# Designing a nanobody against a SnoaL-like protein

The target is a SnoaL-like domain-containing protein from unclassified Rhodospirillaceae.

Target sequence: MAMTDRKTARTNADSTIRMIKGYLQAMEDRDLAGAASFLADDFQMHFPGDQTFHTLDELVSWGRPRYQWVKKAYEQFDFCPAGDENVVYCFGTLHGQWPDGSIFGDIRFIDRFVVRDGLLTNQKVWNDLAEVANR

Starting nanobody, numbered sequentially along the chain: EVKLVESGGGLVQPGGSLRLSCAASGSILSLFLMGWYRQTPGKQRDLVADILKNGLIEYGDSVKGRFTISRDNTKNTVYLQMNSLKPEDTAVYYCYGEENPDDDYWGQGTQVTVSS

Here is the predicted structure of the unmutated complex.
């Protein structure tokens, strides 16, 4: 009944993380239409190598020649409210397969998502992949 | 204002089935997320299942494989088919909905009792 304040504060963090998990699952499934339903019209993605994308098709096209496949294993989500935005840091590791067929794994990453008005507005990505790629 | 109304609770024997429904009124747009939580006396509400507007589903571990959630976006209605019910499933089941992560709504709850 009237427990909105406690439930809203806890539910806001859980709800935001649930949204991000839904987006990430849609991307892993390559359901780009489903994934796009989470995104604001002005959504931007910033990936390593000074790459900026505004659409999921751009991201997929950029990744196609770089990997046969790549997947993320998420280990931790940190919720950080910031005024009228909610920021979530997602930590984990990457694993995948290079175009030559060789396997890579245990590559650390951080995704930083920004949520405003119930939609994702920004994603920034950091990872250790350059350390492996240099050898 | 969004209002959630549950129906379909009741008494059932172990191994039986029940189907819960929850209709949302007061919003012309489909809710971002709809779902079910359950609560036993003295405990926190636990996620049973939820489903996003785009159809992506999450289940609580204890009901996975036995319960099925679905939604009809045109009716703003969520359904929970509960099969193979166990005494441990006895609880008040609450419909839950969000327009976005900052705006959530709870139904008043419906009792489900699984007993011989």
């Amino acid at each position: 009944m009237a427990m909105t304040d406690r439930k809203t504060a806890r539910t806001n963090a859980d709800s935001t993380i649930r949204m991000i998990k839904g987006y990430l699952q849609a991307m892993e499934d390559r359901d780009l239409a489903g994934a796009a339903s989470f995104l604001a019209d002005d959504f931007q993605m910033h990936f390593p190598g000074d790459q900026t994308f505004h659409t999921l098709d751009e991201l997929v096209s950029w990744g196609r020649p770089r990997y046969q496949w790549v997947k993320k294993a998420y280990e931790q989500f940190d919720f950080c409210p910031a005024g009228d935005e909610n920021v979530v840091y997602c930590f984990g590791t990457l694993h995948g397969q290079w175009p030559d067929g060789s396997i890579f794994g245990d590559i650390r990453f951080i995704d930083r998502f920004v949520v405003r008005d119930g939609l994702l507005t920004n994603q920034k990505v950091w990872n250790d992949l350059a350390e492996v790629a240099n050898r | 204002e969004v209002k959630l109304v549950e129906s379909g609770g009741g008494l059932v024997q172990p191994g039986g089935s029940l189907r819960l429904s929850c209709a949302a009124s007061g919003s012309i747009l489909s809710l971002f997320l709809m779902g079910w939580y359950r609560q036993t006396p003295g405990k926190q509400r636990d996620l049973v299942a939820d489903i996003l507007k785009n159809g992506l589903i999450e289940y609580g571990d204890s009901v996975k494989g036995r319960f099925t959630i679905s939604r009809d976006n045109t009716k703003n209605t969520v359904y929970l088919q509960m099969n193979s019910l166990k005494p441990e499933d006895t609880a008040v089941y609450y419909c839950y909905g969000e327009e976005n992560p900052d705006d959530d709504y709870w139904g008043q709850g419906t009792q489900v009792t699984v007993s011989s």

All structures and binding outcomes here are computed predictions, untested by experiment.

## Across the binder's CDR loops

Q: What does Pro101Phe, in CDR3, do to the starting design?

A: Predicted affinity is lower. Pro101 lies against the target's Ser15 and Thr16, and its backbone hydrogen-bonds to Asn12. With phenylalanine, the binder cannot be placed reliably. Proline's compact ring may hold the loop in a shape that fits this helix.

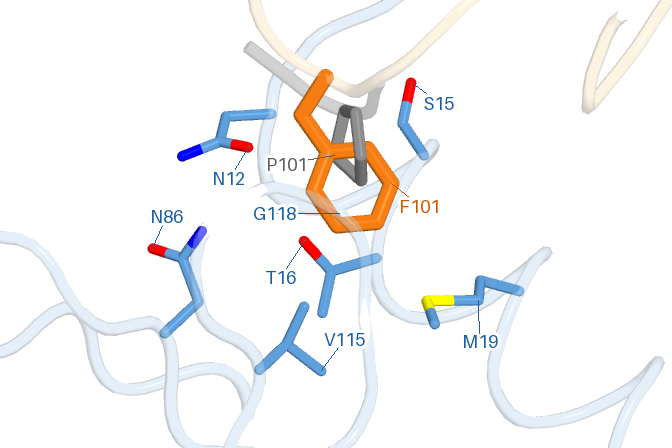
Pro101Phe near the target's Asn12, Ser15, Thr16 and Met19, with the old side chain gray, the new one orange and target residues blue. These views use one predicted model apiece and draw its polar contacts as dashes; some don't hold up in repeat predictions, and the text doesn't count them.

Q: And Phe32Val, in CDR1?

A: Predicted affinity is essentially unchanged, so the start remains the running best. Phe32 touches the target's Met19 and Phe38, while the shorter valine makes no lasting contact. This hydrophobic packing seems to contribute little here.

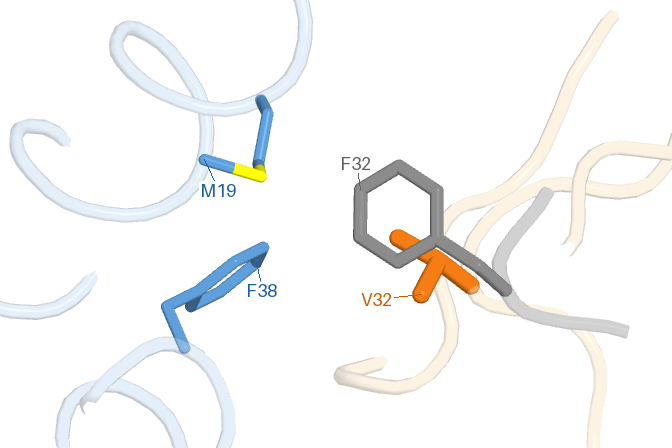
Phe32Val beside the target's Met19 and Phe38.

Q: What follows from Asp50Gly, in CDR2?

A: A predicted loss. Asp50 rests against the target's Arg18 and forms a salt bridge with it. Glycine offers neither charge nor side chain, and the pose becomes uncertain, suggesting that this pairing helps anchor the binder.

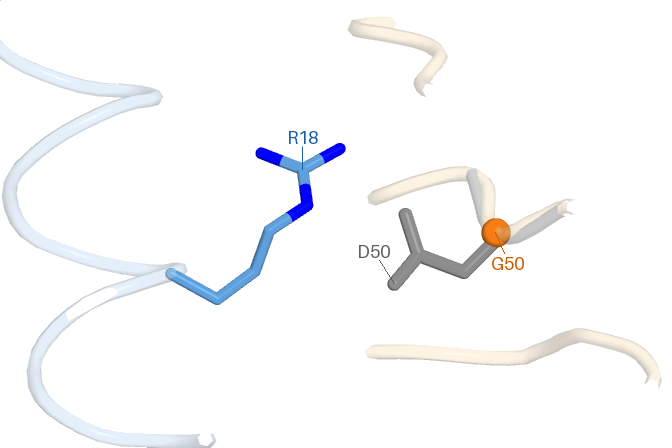
Asp50Gly, overlaid on the earlier pose, with the target's Arg18.

Q: How does nearby Leu52Gly fare?

A: The predicted effect is positive, and this becomes the running best. Leu52 packs against the target's Arg18 and Phe38, whereas glycine only grazes Arg18. Elsewhere, binder Leu33 reaches Arg18, Leu56 reaches Gln25, and Glu58 forms a salt bridge with Arg10. Removing leucine may let its neighbors settle more closely.

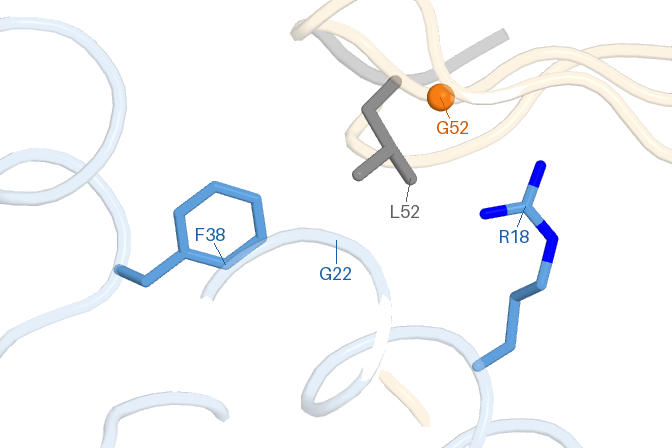
Leu52Gly with the target's Arg18, Gly22 and Phe38.

Q: What about Lys53Ser, next along CDR2?

A: Predicted affinity is much lower. Lys53 lies against the target's Phe38, and the serine variant has no dependable pose. Lysine's long hydrocarbon stem can cover an aromatic ring, which serine is probably too short to do.

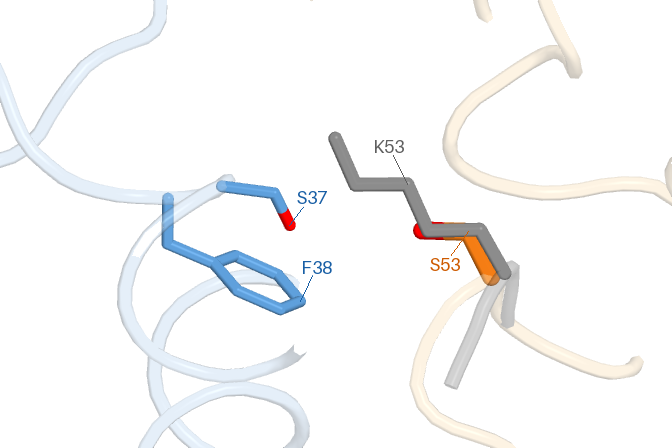
Lys53Ser, overlaid on the earlier pose, with the target's Ser37 and Phe38.

Q: Back in CDR3, what does Pro101Val do?

A: It brings a large predicted loss. Pro101 now touches the target's Met19 as well as Asn12, Ser15 and Thr16, and with valine the placement is unresolved. Valine is close to proline in size, so the missing feature may be proline's backbone constraint.

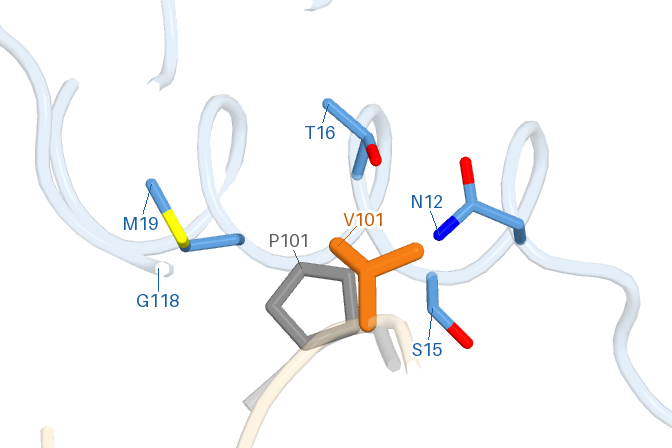
Pro101Val, overlaid on the earlier pose, near the target's Asn12, Ser15, Thr16 and Met19.

Q: What happens with Tyr96Asn+Glu98Ile+Asp102Glu, all in CDR3?

A: The predicted effect is strongly negative. Beforehand, Tyr96 brushes the target's Arg10 and Ser15, Glu98 has a salt bridge to Arg10 and a hydrogen bond to Ser15, and Asp102 hydrogen-bonds to Asn12. Afterward, no clear pose emerges. These polar links may be disturbed, but no single mutation can be blamed.

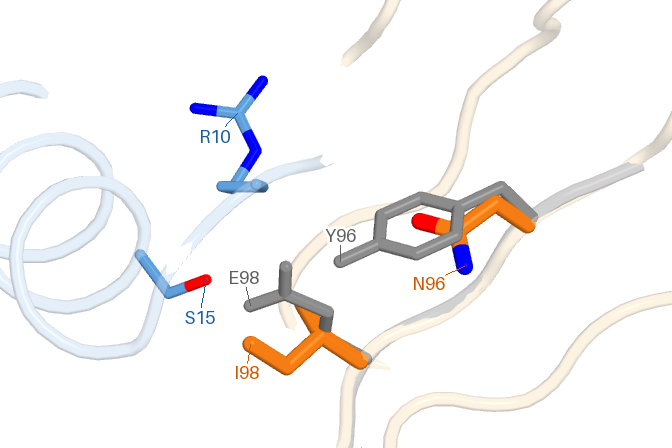
Tyr96Asn+Glu98Ile, overlaid on the earlier pose, with the target's Arg10 and Ser15.

## The binder's CDR2 and CDR3

Q: How does CDR2 respond to Leu56Tyr?

A: Predicted affinity falls sharply. Leu56 sits against the target's Arg18, Lys21 and Gln25, with a backbone hydrogen bond to Arg18. Tyrosine leaves the binding arrangement in doubt, perhaps because this version of the interface cannot accommodate its ring and hydroxyl.

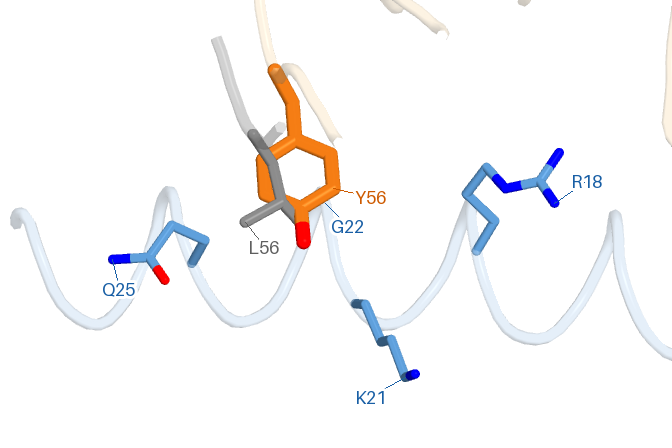
Leu56Tyr with the target's Arg18, Lys21, Gly22 and Gln25.

Q: What comes of Asp104Glu, in CDR3?

A: A predicted gain, carried forward as the running best. Asp104 has no consistent partner. Glutamate packs against the target's Lys7 and Thr8, hydrogen-bonding to Thr8 and to the backbones of Thr8 and Ala9. Binder Tyr96 also settles against Arg10. The extra methylene plausibly brings the carboxylate within reach of the target's N-terminal stretch.

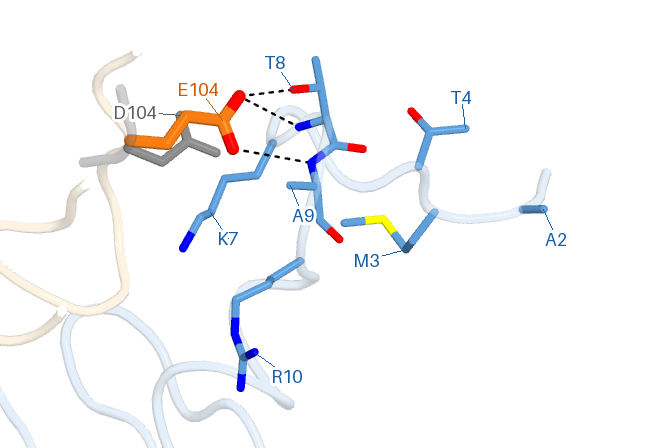
Asp104Glu near the target's Lys7, Thr8, Ala9 and Arg10.

Q: On that design, what does Leu56Phe do?

A: Predicted affinity is far lower. Leu56 contacts the target's Arg18 and Lys21, while the phenylalanine variant cannot be positioned with confidence. The hydroxyl alone is therefore unlikely to explain round 8, and a ring may fit poorly in these particular surroundings.

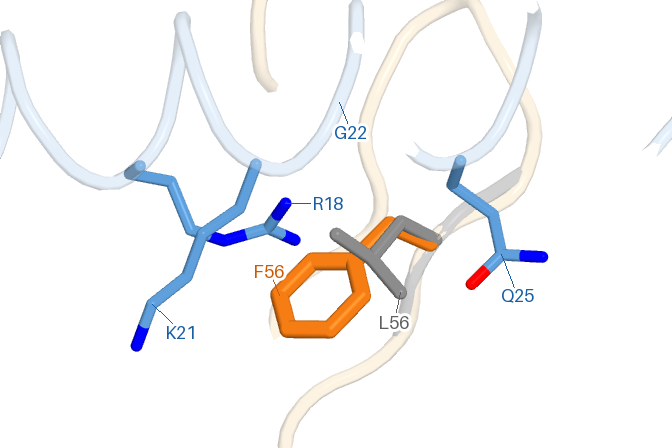
Leu56Phe, overlaid on the earlier pose, with the target's Arg18, Lys21, Gly22 and Gln25.

Q: And Asp102Phe, in CDR3?

A: The predicted loss is large. Asp102 hydrogen-bonds to the target's Asn12, which a phenyl ring cannot do, and no reliable pose remains. A small polar side chain seems better suited here.

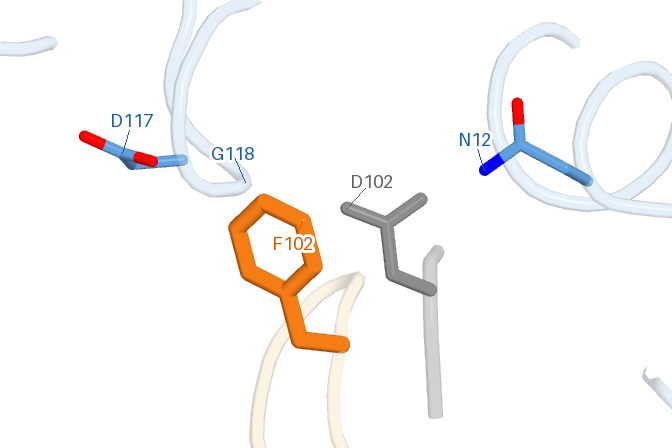
Asp102Phe, overlaid on the earlier pose, with the target's Asn12, Asp117 and Gly118.

Q: What is the effect of Gly52Asp, in CDR2?

A: Predicted affinity is higher, making this the running best. Where glycine hardly meets the target's Arg18, aspartate forms a salt bridge, the likely source of the gain. Binder Asn54 adds packing and a hydrogen bond at Gly34, and Glu98 pairs with Arg10. Meanwhile, binder Phe32, Leu33 and Lys53 lose their packing against Arg18, Arg10 and Phe38, respectively.

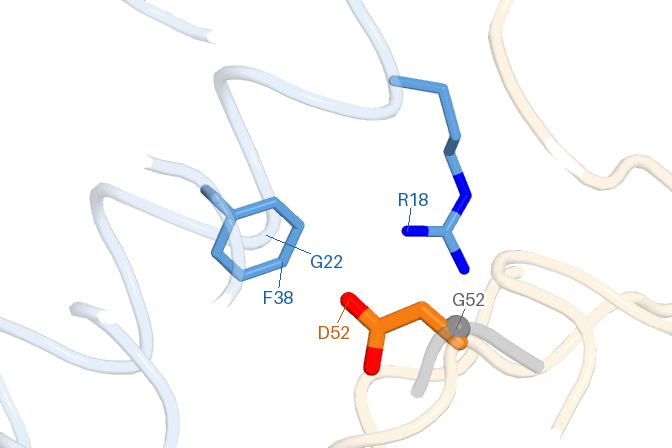
Gly52Asp with the target's Arg18, Gly22 and Phe38.

## The binder's CDR2 and the loops on either side

Q: How does Phe32Tyr+Asp50Pro+Leu56Gly turn out?

A: The predicted effect is heavily negative. In the running best, Phe32 touches the target's Met19 and Phe38, Asp50 forms salt bridges with Arg10 and Arg18, and Leu56 lies along Arg18, Lys21 and Gln25. The variant has no trustworthy pose. Losing the acid at 50 echoes round 3, but the mutations cannot be separated.

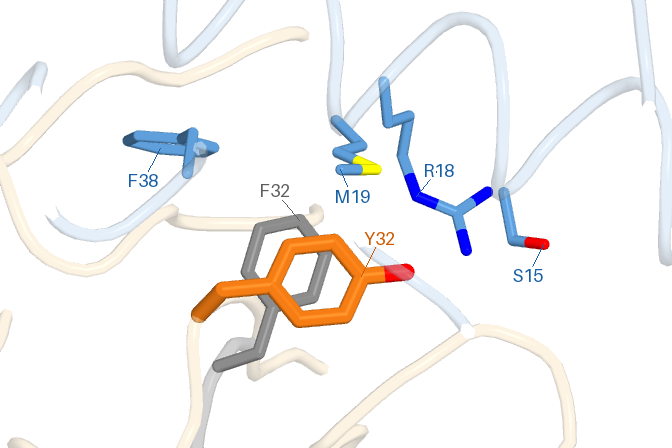
Phe32Tyr with the target's Ser15, Arg18, Met19 and Phe38.

Q: What about Leu56Phe+Glu98Ala+Asp103Val?

A: The combination gives a predicted gain and becomes the running best. Phe56 keeps leucine's contacts with the target's Arg18, Lys21 and Gln25 and adds Gly22, whose lack of a side chain may leave room for a ring. Ala98 gives up salt bridges to Lys7 and Arg10 and a hydrogen bond to Ser15, and Val103 drops a backbone hydrogen bond to Lys7.

Elsewhere, binder Asp50 gains packing against Arg18, Lys53 returns to Phe38, Tyr96 hydrogen-bonds to Ser15, and Tyr37 leaves Ala9. No one mutation earns the credit. The contrast with round 10 suggests that Phe56 depends on Asp52, the CDR3 changes, or both.

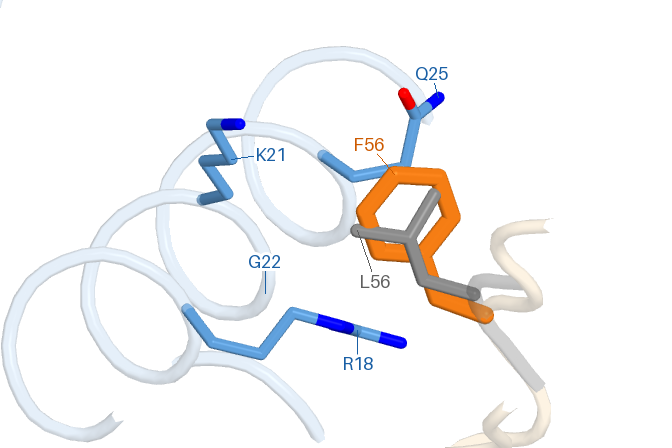
Leu56Phe with the target's Arg18, Lys21, Gly22 and Gln25.

Q: What does Phe32Tyr do alone?

A: Predicted affinity is lower. Tyrosine retains phenylalanine's packing against the target's Met19 and adds a hydrogen bond to the Ser15 backbone. The contacts do not explain the loss, though burying a hydroxyl may cost more than that bond returns.

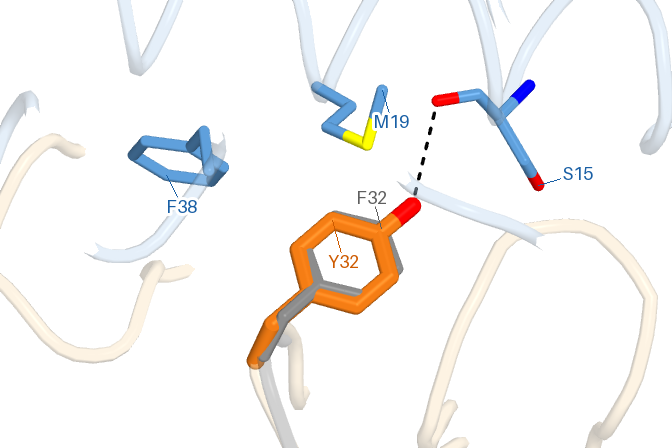
Phe32Tyr with the target's Ser15, Met19 and Phe38.

Q: What results from Met34Val+Asp52Val+Phe56Leu?

A: A predicted loss. Binder position 34, in CDR1, has no stable contact either way. Val52 trades the salt bridge to the target's Arg18 for packing against Phe38. Leu56 keeps the backbone bond to Arg18 but packs only against Lys21, and binder Asn54 shifts from Gly34 to Gly22. Both the lost charge and the reduced packing could contribute.

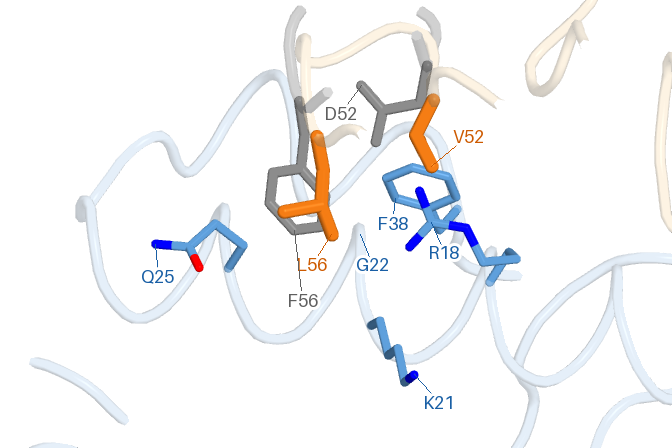
Asp52Val+Phe56Leu with the target's Arg18, Lys21, Gly22, Gln25 and Phe38.

Q: And Asp52Leu?

A: Predicted affinity drops steeply. Leucine packs against the target's Arg18 and Phe38 but cannot form the salt bridge. Although binder Phe56 gains Ala26, Lys53 loses its Ser37 hydrogen bond and Phe38 contact, and Asn54 stops packing against Gly34. As in round 4, leucine appears to get in its neighbors' way.

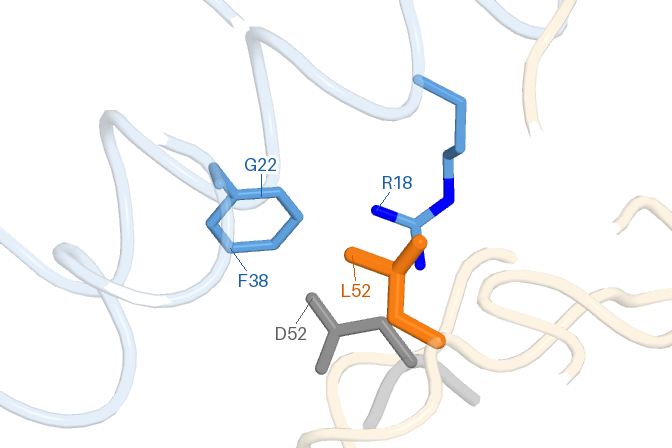
Asp52Leu with the target's Arg18, Gly22 and Phe38.

## The whole interface

The best design comes from round 14 and carries Leu52Asp+Leu56Phe+Glu98Ala+Asp103Val+Asp104Glu. Its predicted affinity is much higher than the start's, and its interface is modelled with confidence.

Final sequence: EVKLVESGGGLVQPGGSLRLSCAASGSILSLFLMGWYRQTPGKQRDLVADIDKNGFIEYGDSVKGRFTISRDNTKNTVYLQMNSLKPEDTAVYYCYGAENPDVEYWGQGTQVTVSS

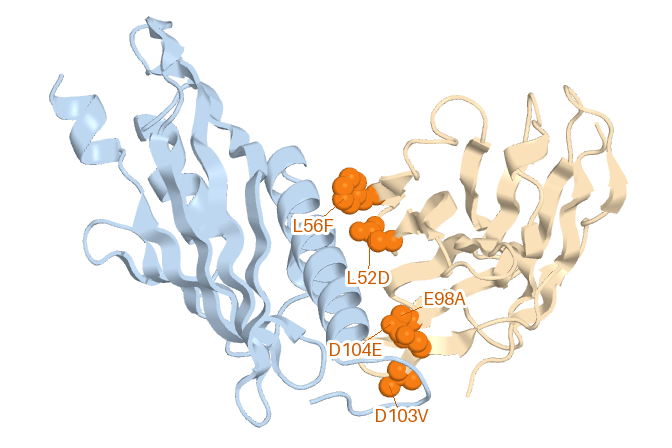
The final complex, with the target pale blue, the binder pale orange and side chains that differ from the start as orange spheres.

The predictions favor acids around the target's Arg18, supplied by binder Asp50, Asp52 and Glu58. Beside them, long Lys53 covers the target's Ser37 and Phe38, and Asn54 meets Gly34. Binder position 56 suits a hydrophobic side chain along Arg18, Lys21 and Gln25: leucine, or phenylalanine in the final combination.

In CDR3, they favor rigid Pro101 against the target's Ser15, Thr16 and Met19, and polar Asp102 at Asn12. Glutamate is preferred to aspartate at binder position 104, although its final partner is Ser15 rather than the N-terminal stretch.

They argue against removing the binder's acid at 50, putting leucine at 52, shortening Lys53, replacing Pro101 or Asp102, and using tyrosine at 32 or 56. An added contact does not guarantee a predicted gain, and each side chain has to be judged together with its neighbors.